Q: The target is the mRNA interferase toxin YafQ from Escherichia coli: MIQRDIEYSGQFSKDVKLAQKRHKDMNKLKYLMTLLINNTLPLPAVYKDHPLQSSWKGYRDAHVEPDWILIYKLTDKLLRFERTGTHAALFG

The starting nanobody, numbered sequentially along its chain, is: QLQLVESGGGLVQAGGSMRLSCAASRNLNILSMGWHRQAPGKQRELVAKIIAGNIRYADSVKGRFTISRDNTKNTVYLQMNSLKVEDTAVYYCAAKVLRSMETYWGQGTQVTVSS

Co-folded model of the target and the binder:
């Protein structure tokens, strides 16, 4: 099993608190994070996992829900959770 | 708030074994659980941590200690084998909760290894 360093950005922590305050189903986020932490790849198609471009080059986007995105970085040695939230919050 | 209930500490002879247990009081979205220890006059250090299937050990305990987790009981275990006097410390259970991204700590349990 690949053992990566696991990182969480400071803003990710704030994003998670906001999602909880907005009554999002945190089990869905945890499950997706668990798939990534366990290196269960490729992610199921429902997550629409894909690389980001431009200012987010090097990061990936997976959809916890249609308008609930997880932005993360995945290399051989690192899994970093950067942001989570709506398209508007993350890209608008 | 999350409460962590530790058990299993005590006195053991060098070369012996001991198992620590720690149960979380609630079914929160616990992201990780683990064990830290603090010897007299030293800073608290990581012993072992488990995040889903990702496991990390301090170099000083690799091959001797095994961390495991029962997600159905929100419980983490530390099996300590081939104990050394240098393993004497207060052992603290720790859990990181997804909803707050904060780490919660148990009260600690003394492990004393005598020669």
């Amino acid at each position: 099993m690949i053992q990566r360093d696991i990182e969480y950005s400071g803003q990710f922590s704030k994003d998670v608190k906001l999602a909880q305050k907005r009554h999002k189903d945190m089990n869905k986020l945890k499950y997706l994070m668990t798939l990534l932490i366990n290196n269960t790849l490729p992610l199921p198609a429902v997550y629409k996992d894909h690389p980001l471009q431009s200012s987010w080059k090097g990061y990936r986007d997976a959809h916890v829900e249609p308008d609930w995105i997880l932005i993360y970085k995945l290399t051989d040695k690192l899994l970093r959770f950067e942001r989570t939230g709506t398209h508007a919050a993350l890209f608008g | 708030q999350l409460q962590l209930v530790e058990s299993g500490g005590g006195l053991v002879q060098a070369g012996g074994s001991m198992r620590l247990s720690c149960a979380a009081s609630r079914n929160l979205n616990i992201l990780s659980m683990g064990w830290h220890r603090q010897a007299p006059g030293k800073q608290r250090e990581l012993v072992a941590k488990i995040i889903a299937g990702n496991i990390r050990y301090a170099d000083s305990v690799k091959g001797r200690f095994t961390i495991s987790r029962d997600n159905t009981k929100n419980t983490v275990y530390l099996q300590m084998n081939s104990l050394k006097v240098e393993d004497t410390a207060v052992y603290y259970c720790a859990a990181k909760v997804l909803r707050s991204m904060e780490t919660y700590w148990g009260q600690g349990t003394q492990v004393t290894v005598s020669s």

A: All structures and effects of edits discussed here are computed predictions, not measurements.

Q: What does S100Q do in the binder's CDR3?

A: Predicted affinity falls. Serine and glutamine both only graze target K17, so the longer side chain adds nothing, though the contacts don't explain the drop. The starting design remains the incumbent, the best so far.

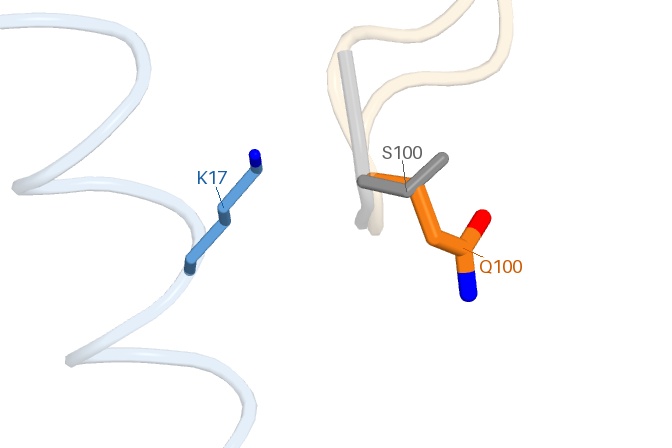
S100Q beside target K17, with the old side chain gray, the new one orange and target residues blue. Here and below, any dashes link polar atoms that lie close in one sampled model; some don't hold up in repeat predictions, and the text doesn't count them.

Q: What about L98W with R99T, in the same loop?

A: The pair is predicted to weaken binding and is dropped. Binder L98 nestles among target V16, M26, L29, K30 and M33, a largely hydrophobic patch, whereas tryptophan keeps only K30 and M33. Threonine also loosens the contact arginine makes with target Q20. Either edit could be responsible.

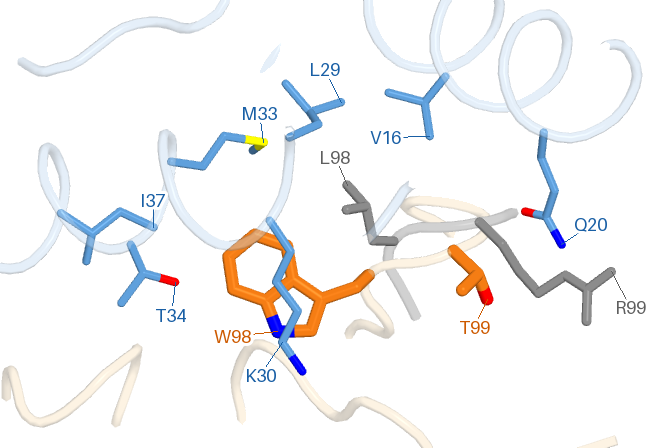
L98W and R99T with target V16, Q20, L29, K30, M33, T34 and I37.

Q: And N29L in CDR1 with I51E in CDR2?

A: Predicted binding is improved, making this variant the incumbent. Leucine trades a hydrogen bond to target N27 for packing against M26, N27 and K30. Glutamate stays against target I6, leaves I37 and hydrogen-bonds to Y8. This variant alone cannot apportion the credit.

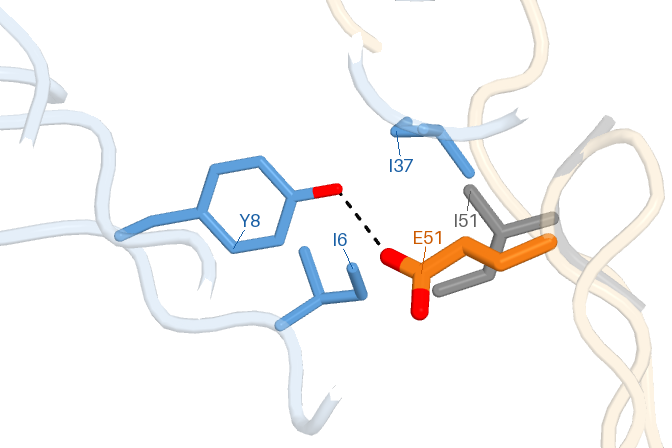
I51E with target I6, Y8 and I37.

Q: From there, how does L29W with M101H fare?

A: Predicted affinity falls sharply, and the incumbent stays. In it, binder L29 covers target M26, N27 and K30, while M101 in CDR3 lies against target Y8, F12, S13 and V16. The variant cannot be placed reliably, so excess bulk at 29 or polarity at 101 is only a guess.

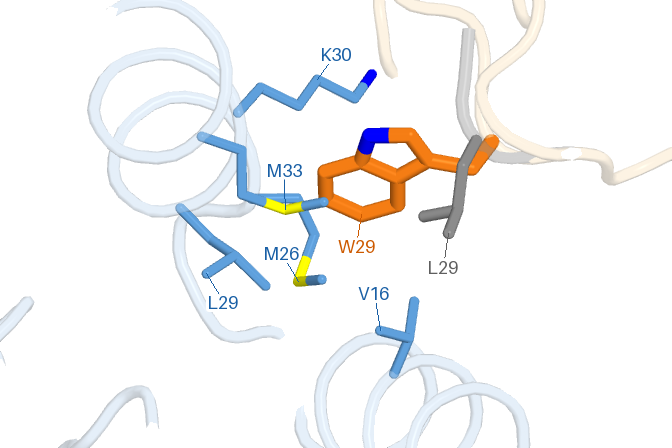
L29W, with the old binder laid onto the new pose, near target V16, M26, L29, K30 and M33.

Q: What happens with L98F alone?

A: Predicted binding is reduced, so leucine stays. It touches target V16, K30 and M33, and phenylalanine adds M26 and L29. Wider contact need not mean better fit: perhaps the rigid ring suits this patch less well.

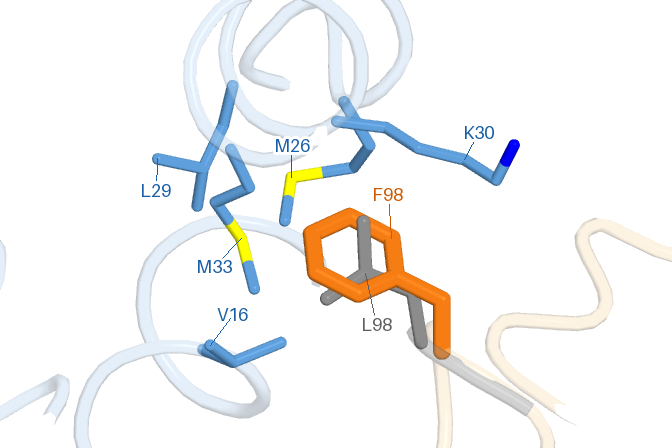
L98F with target V16, M26, L29, K30 and M33.

Q: And E51Y in CDR2?

A: This edit is predicted to weaken binding and is discarded. Tyrosine keeps the contact with target I6 but loses the hydrogen bond to Y8, and neighbouring binder A52 comes off target I37. The ring may be too bulky here.

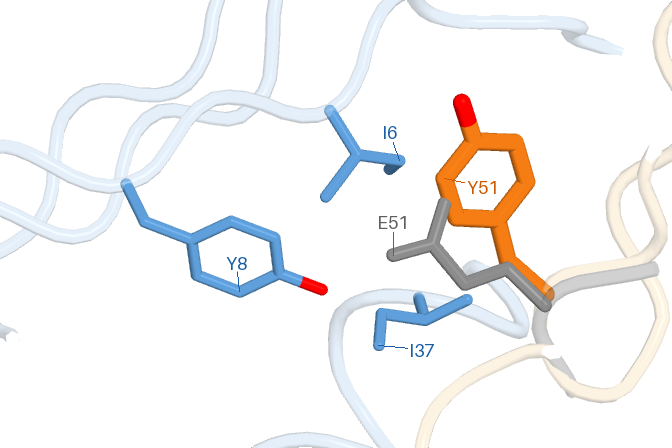
E51Y with target I6, Y8 and I37.

Q: What about G53D in CDR2 with R99Q in CDR3?

A: Predicted affinity rises, and both edits join the incumbent. Glycine bonds to target Q3 and N38 through its backbone. Aspartate keeps the backbone bond to N38 and adds a side-chain hydrogen bond and packing there. Glutamine rests against target Q20 as arginine does. The fuller hold on N38 is a plausible cause, but both edits also make the binder less positive, and neither is isolated.

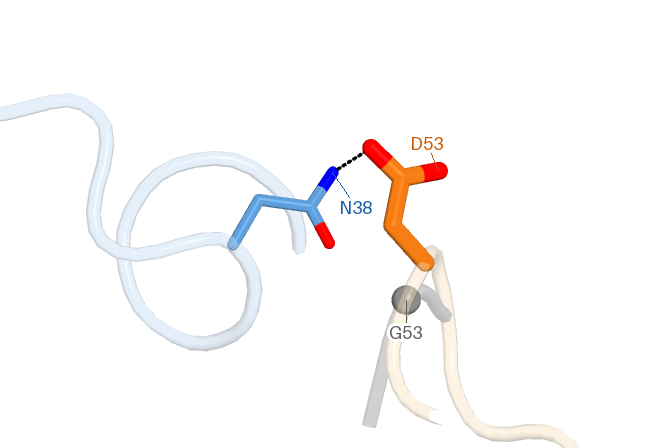
G53D beside target N38.

Q: How does K96M with L98F do, both in CDR3?

A: Predicted binding is reduced, and neither is kept. Lysine lies against target Y8, which methionine hardly reaches. Phenylalanine again spreads onto target M26 and L29. Since L98F is unfavorable alone, K96M's share is uncertain.

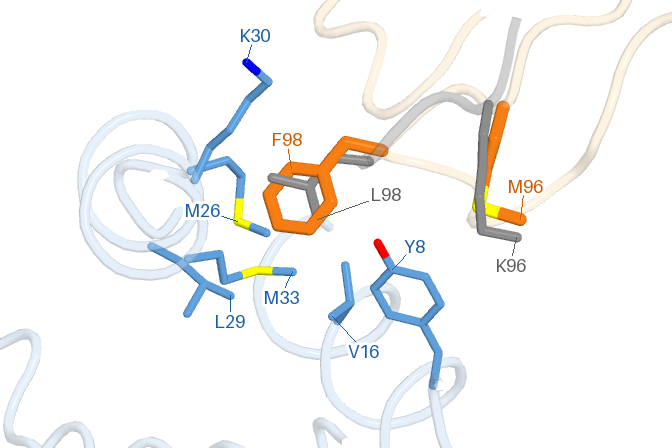
L98F and K96M with target Y8, V16, M26, L29, K30 and M33.

Q: And E51M with L98I?

A: Predicted binding is essentially unchanged, so the incumbent holds. Methionine adds target I37 to the I6 contact, while isoleucine keeps target K30, gains L29 and loses V16 and M33. The edits may offset each other, or both may matter little.

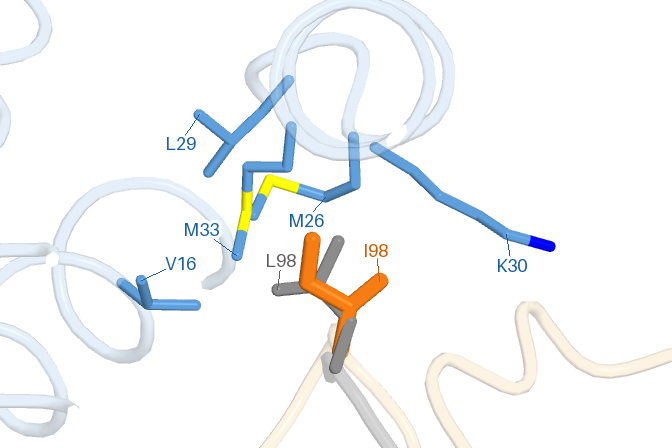
L98I with target V16, M26, L29, K30 and M33.

Q: What does E51I, restoring the starting residue, do?

A: Predicted affinity rises slightly, and this variant becomes the incumbent. Glutamate by now touches target I6 without bonding to Y8, and isoleucine sits against I37 instead. A nonpolar side chain may suit these nonpolar neighbours a little better.

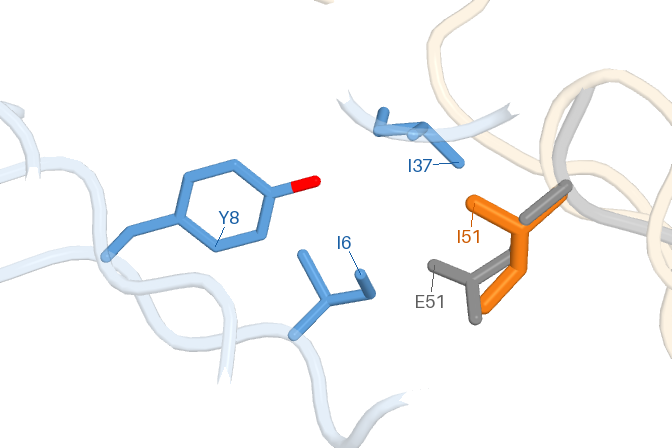
E51I with target I6, Y8 and I37.

Q: What about D53S in CDR2?

A: Predicted affinity holds about level, and aspartate stays. Serine loses the packing against target N38 but keeps the backbone and side-chain hydrogen bonds, suggesting that negative charge is unnecessary here.

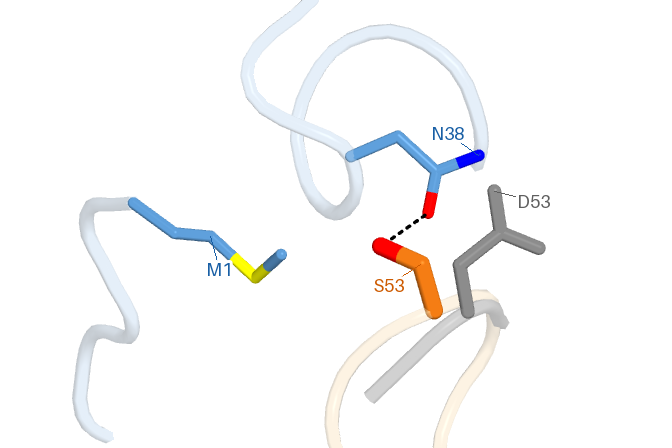
D53S with target M1 and N38.

Q: And I51E with S100T?

A: The pair leaves predicted binding about the same and is not adopted. Binder position 51 switches from target I37 back to I6, and threonine, like serine, merely brushes target K17. Any preference for isoleucine at 51 seems small.

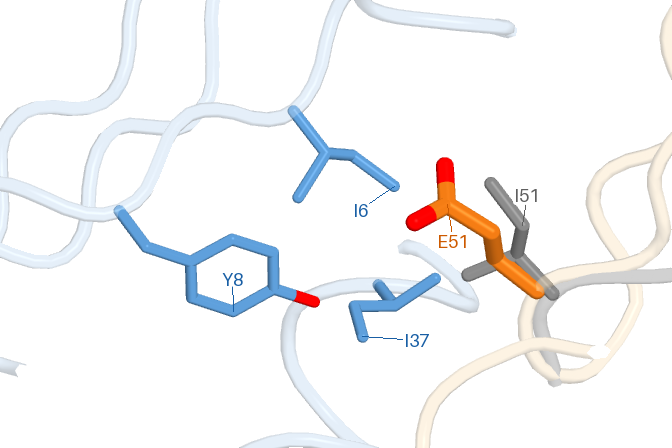
I51E with target I6, Y8 and I37.

Q: How does D53N compare?

A: Predicted binding is effectively unchanged, so the incumbent stands. Asparagine keeps the backbone bond and packing with target N38 but lacks the side-chain hydrogen bond, which therefore also looks dispensable.

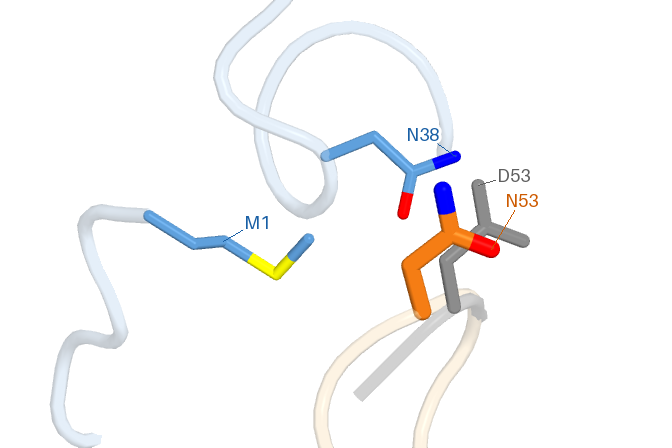
D53N with target M1 and N38.

Q: What happens with L29Q in CDR1 and A52N in CDR2?

A: They are predicted to weaken binding greatly and are dropped. Both put polar amides where nonpolar side chains meet the target, leucine at M26, N27 and K30 and alanine at I37. Lost hydrophobic packing is a possible cause, but there is no trustworthy model of this complex to show new contacts.

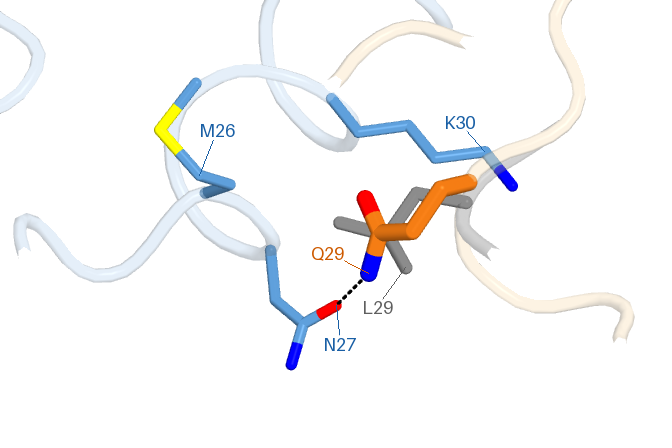
L29Q with target M26, N27 and K30.

Q: And L29N alone, back to the starting residue?

A: Predicted affinity falls, so leucine stays. Asparagine still touches target M26 and K30 and regains the hydrogen bond to N27. Leucine probably better matches the methionine and the hydrocarbon stem of the lysine, which supports a role for N29L in the earlier paired gain.

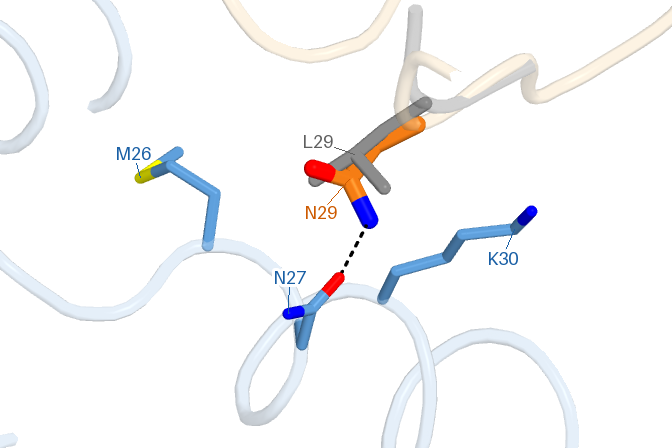
L29N with target M26, N27 and K30.

Q: What about K96T with Q99N in CDR3?

A: Predicted binding is reduced, and the incumbent remains. Threonine loses lysine's contact with target Y8 and finds no stable partner. Asparagine hydrogen-bonds to target Q20 in place of glutamine's packing. Longer side chains may serve better, though the effects cannot be separated.

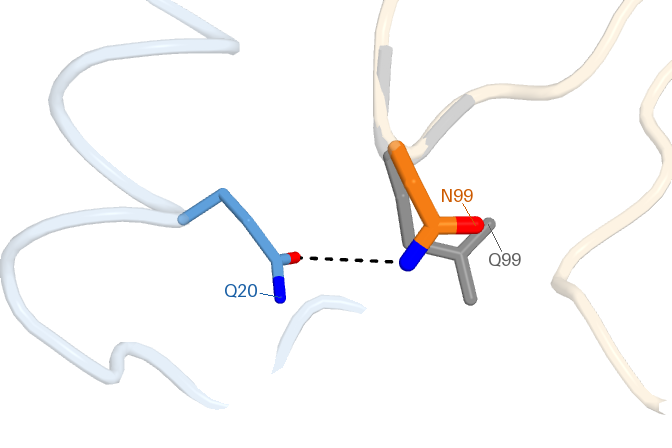
Q99N beside target Q20.

Q: How does L29S fare?

A: It is predicted to weaken binding and is not kept. Serine hydrogen-bonds to target N27 but gives up leucine's contacts with M26 and K30. As with asparagine, a polar bond seems a poor substitute for hydrophobic cover.

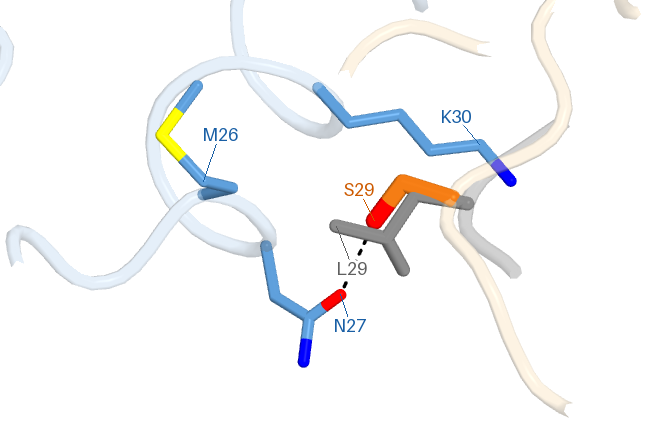
L29S with target M26, N27 and K30.

Q: And R56E in CDR2?

A: Predicted affinity scarcely moves, and arginine stays. Its hydrogen bond to the backbone of target R4 disappears, and glutamate makes no lasting contact. Tolerating a charge reversal suggests this position contributes little.

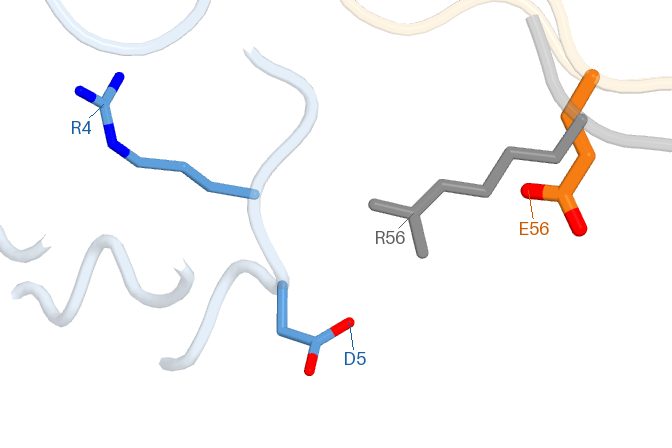
R56E with target R4 and D5.

Q: Which design is best overall?

A: The incumbent carrying N29L, G53D and R99Q, with a confidently modelled interface and predicted binding far better than at the start: QLQLVESGGGLVQAGGSMRLSCAASRNLLILSMGWHRQAPGKQRELVAKIIADNIRYADSVKGRFTISRDNTKNTVYLQMNSLKVEDTAVYYCAAKVLQSMETYWGQGTQVTVSS

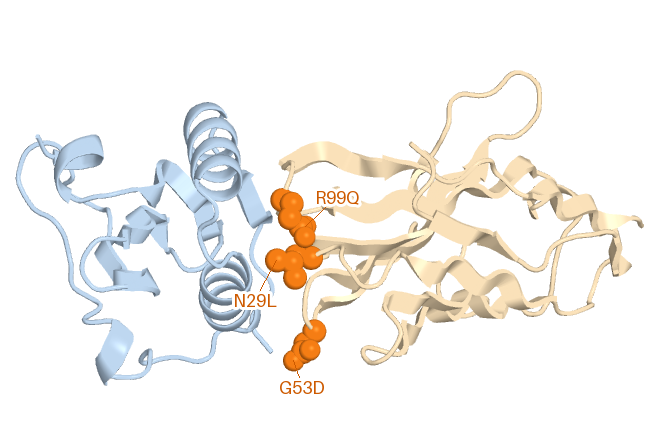
The final complex, target pale blue and binder pale orange, with side chains that differ from the start as orange spheres.

Q: What does this target want from a binder?

A: The predictions favor medium-sized nonpolar side chains against its helices: leucine at binder 29 over target M26, N27 and K30, and leucine at binder 98 among target V16, M26, K30 and M33. Binder L31 also meets target Y8 and M33, though it is never varied. Binder M101 on the patch around target F12, K96 on target Y8, A52 on target I37 and Q99 on target Q20 look worth keeping, on the evidence of paired edits only.

In CDR2, the predictions lean slightly toward isoleucine at 51, beside target I37. At binder 53 they accept a small polar residue facing target N38, with aspartate, serine and asparagine about equal. They disfavor aromatic rings at binder 51 and 98 and polar residues at 29, even ones that gain a hydrogen bond. The combinations they disfavor most are L29W with M101H and L29Q with A52N.